Swapping side chains on a minibinder for a HicB antitoxin

The target is a type II toxin-antitoxin system HicB family antitoxin from Planctomycetota.

Target sequence: MARKQGLSRTDRKGVGRDFQRAVLRDAEKIVPNYRIVLERNDSAGFTGTSVEIPTVLAEGKTPTECYRATQDALITIVATMIESGQKPPMPSSARKRTVQANIRLTAEEKLLLSSAATSLGFKGLSDFLRRAALKEVFSLP

Starting binder: MSLEEEVREFLENLKEKYGLSKVYEPEEIEYSEGEKYYEIILELKKDKKNPKYLVVEFNTLSEEFIERVEELIERFL

Here is the predicted structure of the unmutated complex.
Amino acid sequence: MARKQGLSRTDRKGVGRDFQRAVLRDAEKIVPNYRIVLERNDSAGFTGTSVEIPTVLAEGKTPTECYRATQDALITIVATMIESGQKPPMPSSARKRTVQANIRLTAEEKLLLSSAATSLGFKGLSDFLRRAALKEVFSLP
Amino acid sequence: MSLEEEVREFLENLKEKYGLSKVYEPEEIEYSEGEKYYEIILELKKDKKNPKYLVVEFNTLSEEFIERVEELIERFL
Repeated sequence: MARKQGLSRTDRKGVGRDFQRAVLRDAEKIVPNYRIVLERNDSAGFTGTSVEIPTVLAEGKTPTECYRATQDALITIVATMIESGQKPPMPSSARKRTVQANIRLTAEEKLLLSSAATSLGFKGLSDFLRRAALKEVFSLP
Repeated sequence: MSLEEEVREFLENLKEKYGLSKVYEPEEIEYSEGEKYYEIILELKKDKKNPKYLVVEFNTLSEEFIERVEELIERFL
């Protein structure tokens, strides 16, 4: 749990080293997108690791404590990489939608599909089309 | 022996055993419910241009955990 303070370097508890504010801020923007794996260990607690950075290891008594410790260790290693001029690995969850595809529709198709998207609670036609197409892909034999 | 002393002894042993290029000063972290954790940072790689870091965070220094840390060091050394 992060506690706010009135000073610029203390927005997040759990990071032991002092880092420049900009370095810490950059790390704190990247790390939430990393995948954390929690495993029960033999001591009736949990061990935390990360998919993107295999040299992070944490433990905690509860899943919440272990997740927090793992996340904080990730912030530290990313900030350390940035300080040393290294580029942290790209998060696996940073698979942003960066590729555009275009389709042509008849006026009737656009009206029908747009109405359906609205009725089903999608933000827009493109979100609906993407989900519907992927759903069809995942149901293929 | 206090946990801080155990942690420092552990770090000295790791540096000597594996020939680590740098071991950062261990940091004690206290969370809002009073839980205390230690965070340690190791520099594993001999390549000065692109050092490899290992960061470990824990509240107890059990034999099981020590073995896990040493396995990681050996894998990425």

All structures and changes in binding here come from prediction, not measurement.

The first mutant changes the binder's tyrosine 24 to asparagine and tyrosine 37 to leucine. Against the reference, meaning the best design so far, this is expected to hurt badly. Loop residue Tyr24 rests on the target's Arg17, while strand residue Tyr37 covers its Gly60 and Ala69 and hydrogen bonds to its Glu65. Leucine cannot make that bond, but the mutant has no reliable predicted placement, so the cause is uncertain.

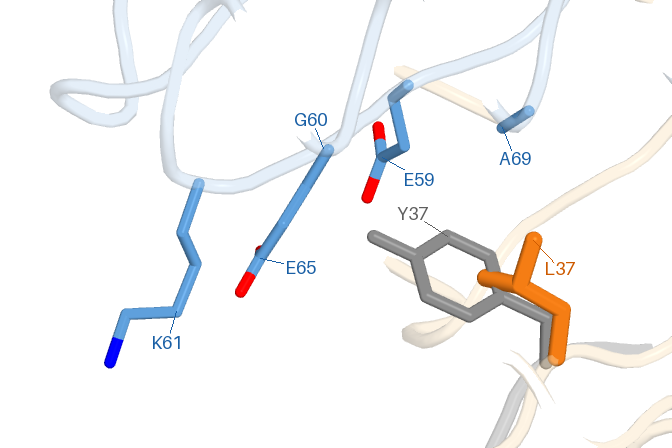
Tyrosine 37 to leucine, overlaid on the reference pose near the target's Gly60, Glu65 and Ala69, with the old side chain gray, the new one orange and target residues blue. Dashes in these pictures mark polar contacts in a single prediction; some don't hold up in repeat predictions, and the text doesn't count them.

Next come glutamate 39 to glutamine and phenylalanine 65 to tyrosine, which are expected to hurt a great deal. The binder's Glu39 hydrogen bonds to the target's Thr76, and its helix residue Phe65 lies against the target's Leu57 and Glu59. Both swaps look mild, removing a charge and adding a hydroxyl, yet the model no longer settles on a convincing complex.

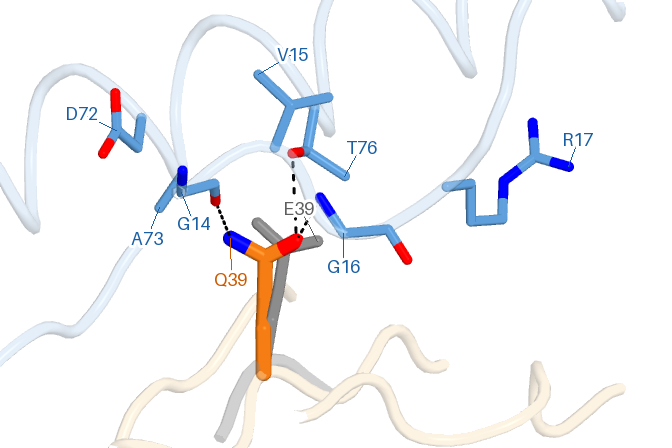
Glutamate 39 to glutamine, with the target's Arg17, Asp72 and Thr76.

Changing tyrosine 31 to glutamine and phenylalanine 65 to leucine is expected to hurt. From its strand, Tyr31 touches the target's Gly14 and Arg68 and hydrogen bonds to its Asp72. Glutamine trades all that for one bond to the target's backbone at Glu65. Leucine keeps both of Phe65's partners, so the lost tyrosine is the more visible suspect.

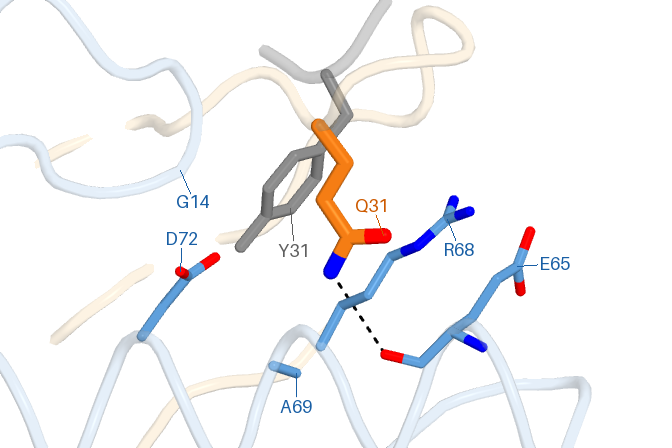
Tyrosine 31 to glutamine, with the target's Gly14, Glu65, Arg68 and Asp72.

Lysine 45 to arginine with glutamate 57 to lysine is expected to make little difference. Loop position 45 has no lasting contact either way. The binder's Glu57, on the strand that pairs with the target, sits near the similarly charged target residue Asp72. Lysine removes that mismatch and reaches the target's Gly14 backbone and Ala73, but the pair brings no clear gain and is not kept.

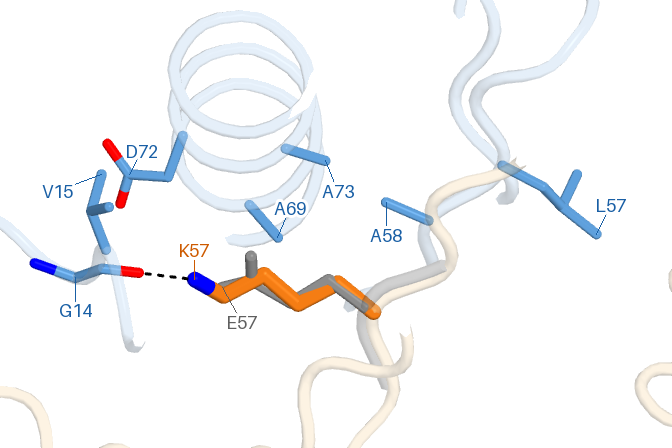
Glutamate 57 to lysine, with the target's Gly14, Ala69, Asp72 and Ala73.

Glutamate 30 to arginine and phenylalanine 76 to leucine are expected to hurt severely. Position 30 stays clear of the target. Phe76, at the end of the binder's last helix, covers the target's Pro54 and Thr55, whereas leucine reaches only Thr55. The binder's Tyr53 also loses some of its contacts, so this end of the interface may be loosening.

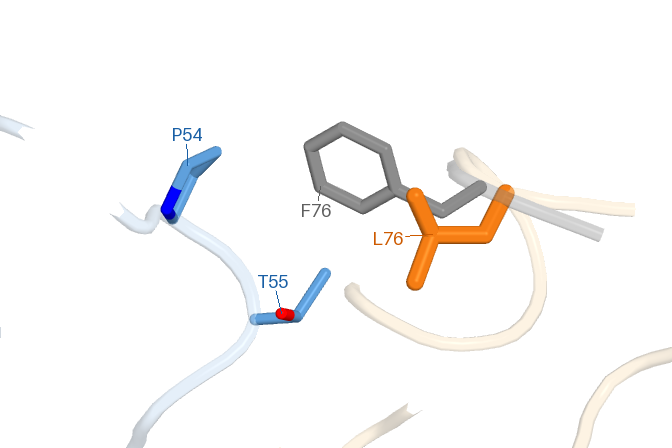
Phenylalanine 76 to leucine, with the target's Pro54 and Thr55.

With proline 51 to tyrosine and arginine 68 to leucine, the mutant is expected to hurt binding badly. The backbone of the binder's Pro51 hydrogen bonds to the target's Gln86, and its Arg68 leans on the target's Leu57. Removing proline could relax the loop, and leucine has less reach than arginine, but no dependable pose emerges to test either idea.

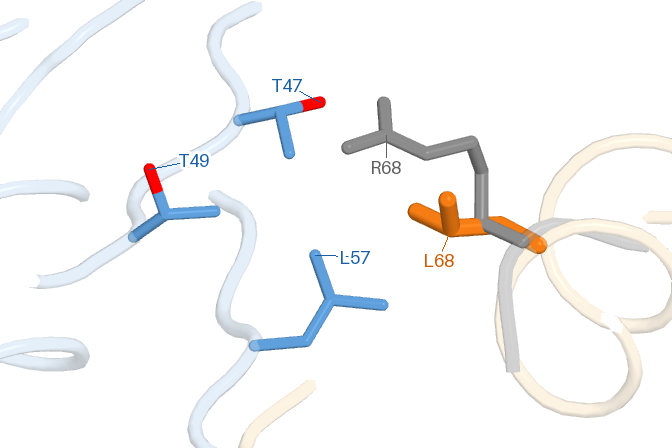
Arginine 68 to leucine, overlaid on the reference pose near the target's Thr47, Thr49 and Leu57.

Isoleucine 29 to valine plus tyrosine 53 to glutamate is expected to hurt heavily. The binder's Ile29 touches the target's Gly14. Its Tyr53 spreads across Ile77, Thr80, Met81 and Ser84 of a target helix, hydrogen bonding to the serine. A charged carboxylate probably suits that largely nonpolar patch poorly, though the mutant cannot be placed with confidence.

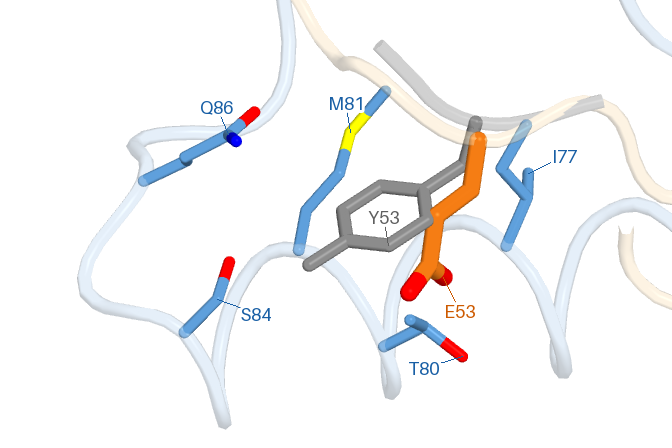
Tyrosine 53 to glutamate, overlaid on the reference pose near the target's Ile77, Thr80, Met81 and Ser84.

The next swaps, valine 55 to threonine and phenylalanine 76 to arginine, are expected to hurt greatly. Threonine keeps valine's backbone bonds to the target's Thr55 and Leu57 and its fit against Ala73, Thr76 and Ile77, but brings a hydroxyl into that mostly greasy spot. Arginine, like leucine earlier, loses the target's Pro54. Either could be costly.

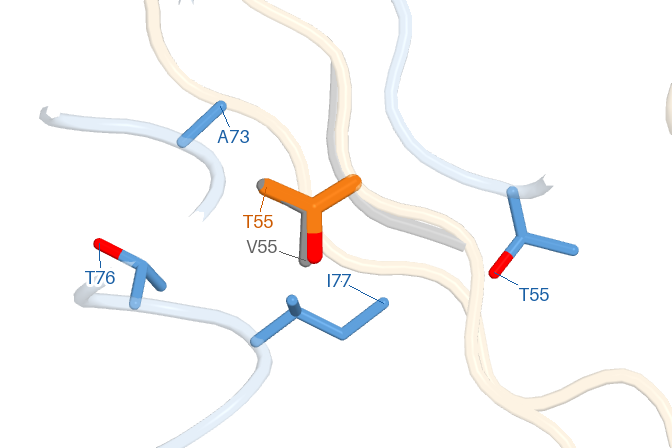
Valine 55 to threonine, with the target's Thr55, Ala73, Thr76 and Ile77.

Swapping lysine 52 to arginine and phenylalanine 58 to tyrosine is expected to hurt considerably. The original residues only graze the target's Thr55 and Glu59, respectively, and their replacements hold no stable contact. The binder's Tyr37 and Tyr53 both lose interactions, but the contacts at the swapped positions do not explain so large an effect.

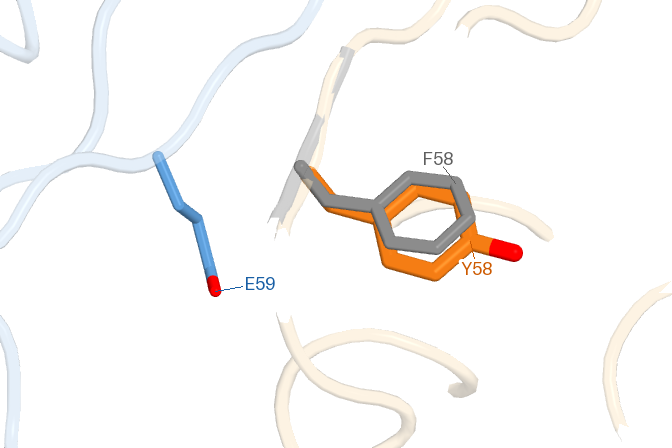
Phenylalanine 58 to tyrosine, with the target's Glu59.

Leucine 54 to tyrosine and leucine 72 to isoleucine are expected to hurt a lot. On the binder's pairing strand, Leu54 sits against the target's Thr55, while helix residue Leu72 brushes the target's Pro54 and Leu57. A bulky ring and a differently branched side chain might disturb the packing here, although the predicted arrangement is too uncertain to tell.

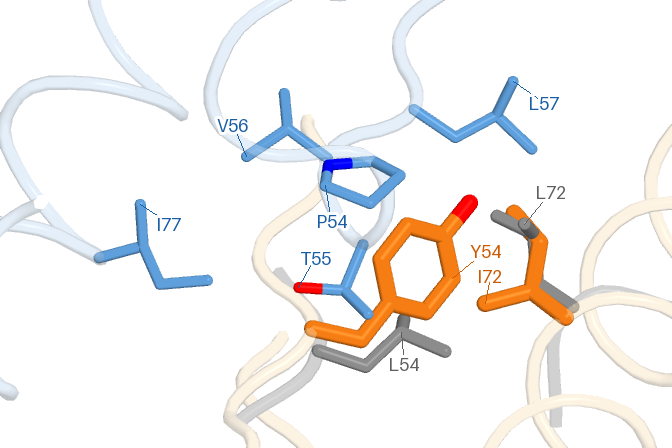
Leucine 54 to tyrosine and leucine 72 to isoleucine, overlaid on the reference pose near the target's Pro54, Thr55 and Leu57.

Threonine 60 to asparagine, together with phenylalanine 65 to arginine, is expected to hurt sharply. Both new residues engage the target's Glu59, the asparagine through hydrogen bonds that threonine lacked and the arginine through a salt bridge. However, position 65 lets go of the target's Leu57, and other binder residues slip off its Ala69 and Ser84. The new polar bonds seem not to repay the lost packing.

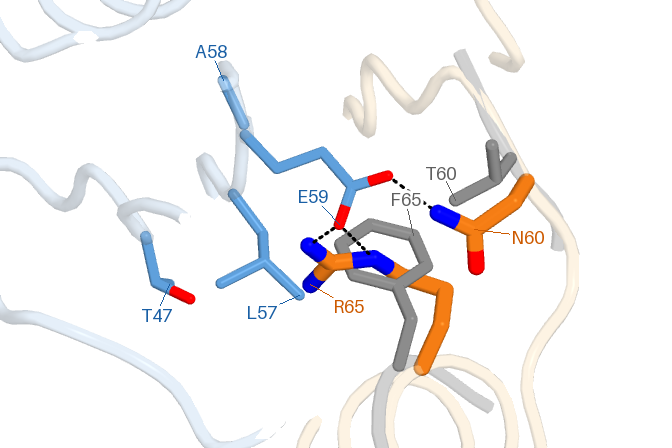
Threonine 60 to asparagine and phenylalanine 65 to arginine, with the target's Leu57 and Glu59.

Another mutant takes tyrosine 53 to glutamine and leucine 72 to phenylalanine, and is expected to hurt badly. Phenylalanine gains contact with the target's Thr55, Val56 and Leu57. Glutamine keeps the backbone bond to the target's Thr55 but abandons the whole helix patch that tyrosine covered. Alongside the glutamate result, this suggests that position 53 needs a broad ring.

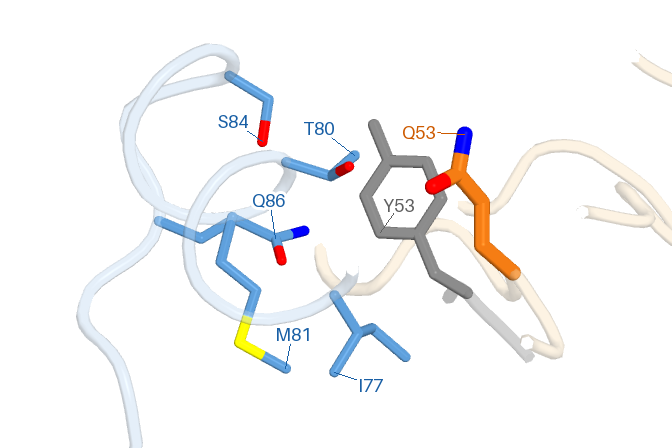
Tyrosine 53 to glutamine, with the target's Ile77, Thr80, Met81 and Ser84.

Glutamate 64 to lysine with phenylalanine 65 to arginine is expected to hurt. On the binder's helix, Glu64 hydrogen bonds to the target's loop at Asp42 and Ser43, despite sharing the aspartate's charge. Lysine forms a salt bridge with Asp42 but gives up those bonds, and arginine again loses the target's Leu57 while pairing with its Glu59. Matching charges is apparently not enough.

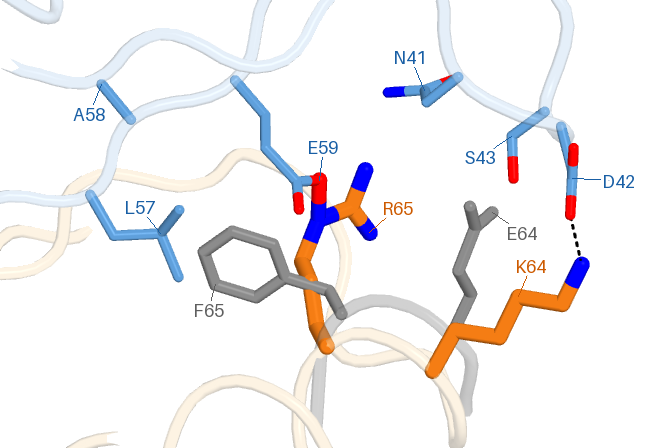
Glutamate 64 to lysine and phenylalanine 65 to arginine, with the target's Asp42, Ser43, Leu57 and Glu59.

Glutamate 27 to alanine and arginine 75 to glutamate are expected to leave binding about the same. Alanine still touches the target's Gly16 but no longer its Arg17. Position 75, previously without a partner, forms a salt bridge with the target's Lys135. These changes may cancel, or may each matter little, and the reference stays.

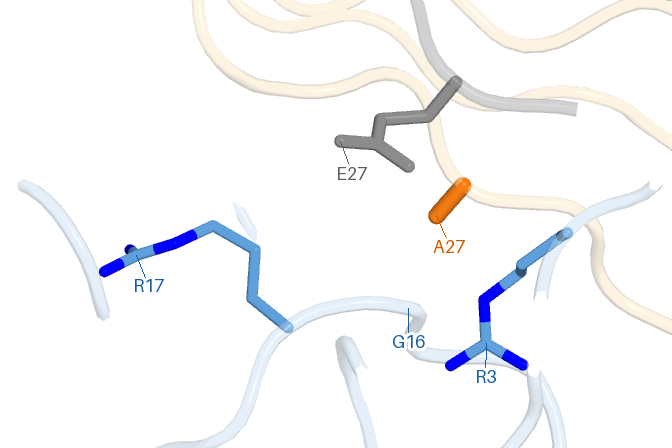
Glutamate 27 to alanine, with the target's Gly16 and Arg17.

Pairing glutamate 30 to threonine with glutamate 57 to lysine is expected to help. Lysine again hydrogen bonds to the target's Gly14 backbone, and now lies against its Asp72 as well as Ala69 and Ala73. Position 30 still makes no lasting contact. Relief of charge repulsion is plausible, but the same lysine brought no gain with its earlier partner, so the credit belongs to the pair. Both swaps enter the reference.

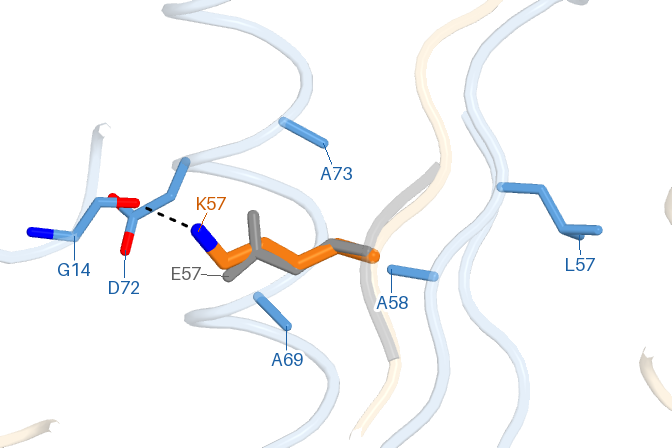
Glutamate 57 to lysine, with the target's Gly14, Leu57, Ala69, Asp72 and Ala73.

Tyrosine 24 to leucine and valine 55 to tyrosine are expected to hurt severely. Leucine removes the ring that lay on the target's Arg17, and tyrosine puts a large ring where valine nestles against the target's Ala73, Thr76 and Ile77. No trustworthy complex results. With the threonine mutant, this hints that position 55 prefers something both small and nonpolar.

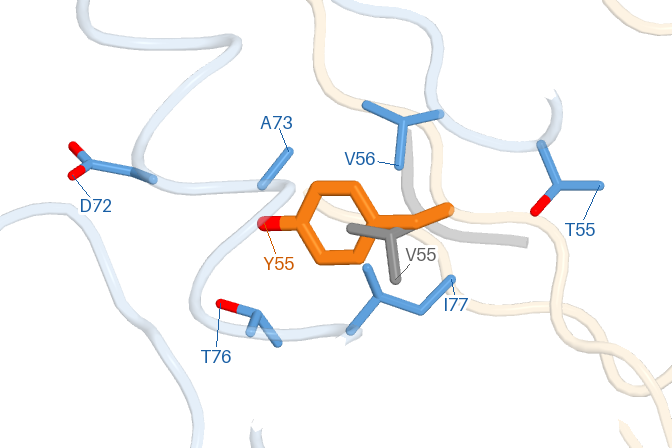
Valine 55 to tyrosine, with the target's Ala73, Thr76 and Ile77.

Changing leucine 54 to methionine and asparagine 59 to arginine is expected to help. Methionine keeps leucine's contact with the target's Thr55. In the binder's loop, arginine preserves asparagine's backbone bond to the target's Glu59, adds a salt bridge to it, and stretches along the target's Gly60 and Lys61. That is the likelier source of the gain, since it engages the acid while the binder's Phe65 stays in place, though neither swap is tested alone. Both are carried forward.

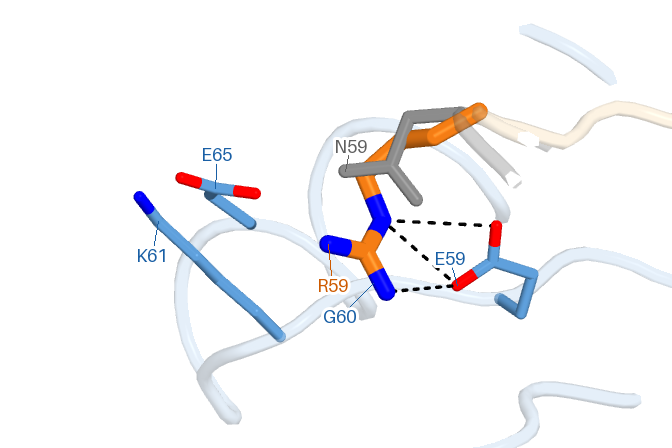
Asparagine 59 to arginine, with the target's Glu59, Gly60 and Lys61.

Glutamate 35 to asparagine with arginine 68 to glutamine is expected to hurt greatly. The first swap removes a negative charge beside the target's Glu65, which looks sensible, while the second shortens the side chain resting on the target's Leu57. The mutant finds no credible pose. Both replacements of the binder's Arg68 end this way, which suggests that it matters without proving it.

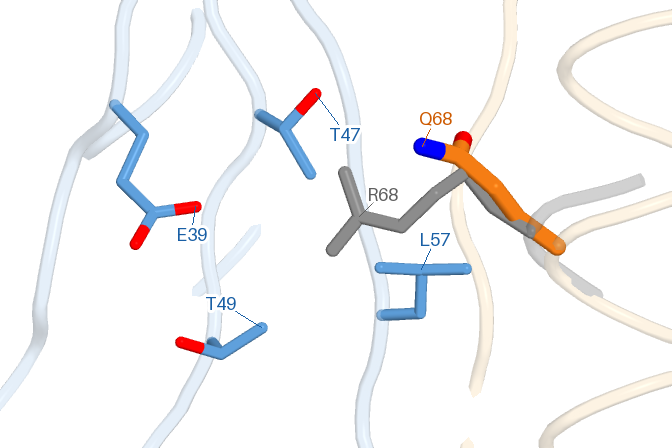
Arginine 68 to glutamine, overlaid on the reference pose near the target's Glu39, Thr49 and Leu57.

Serine 32 to proline and glutamate 33 to aspartate, both in a binder loop, are expected to have little effect. Proline drops a glancing contact with the target's Lys13. Aspartate keeps glutamate's salt bridge to the target's Arg68, though it sits near the negative charge of the target's Glu65. The reference is unchanged.

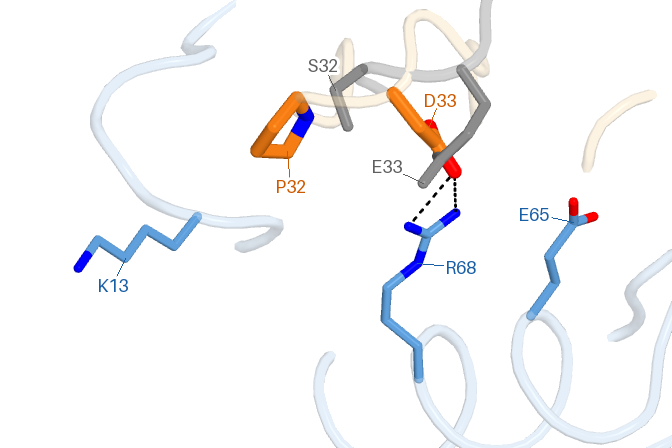
Serine 32 to proline and glutamate 33 to aspartate, with the target's Lys13, Glu65 and Arg68.

The best design overall carries four swaps: glutamate 30 to threonine, leucine 54 to methionine, glutamate 57 to lysine and asparagine 59 to arginine. It is predicted to bind better than the starting binder, with a confidently modelled interface.

Final binder: MSLEEEVREFLENLKEKYGLSKVYEPEEITYSEGEKYYEIILELKKDKKNPKYMVVKFRTLSEEFIERVEELIERFL

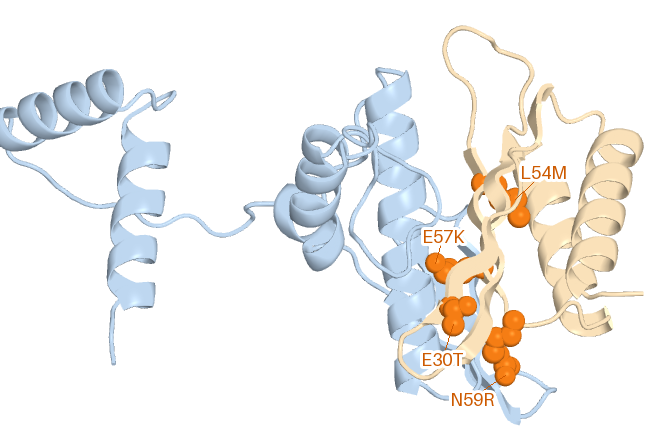
The whole final complex, with the target pale blue, the binder pale orange and the side chains that differ from the start as orange spheres.

The predictions favor a binder strand that pairs with the target's backbone from Thr55 to Glu59, with a broad tyrosine at binder position 53 and a small, nonpolar valine at 55 against the target's helix. They also favor keeping the binder's Phe65 and Arg68 on the target's Leu57, Phe76 on its Pro54, and the tyrosines at 24, 31 and 37. Since every mutant carries two swaps, each of these preferences is an inference.

Near the target's Asp72 and Glu59, the favored designs have long, positive side chains at binder positions 57 and 59, accompanied by threonine at 30 and methionine at 54. The predictions argue against polar or bulky residues at binder position 55, against removing the rings that cover the target, and against gaining a salt bridge at the expense of existing packing or hydrogen bonds.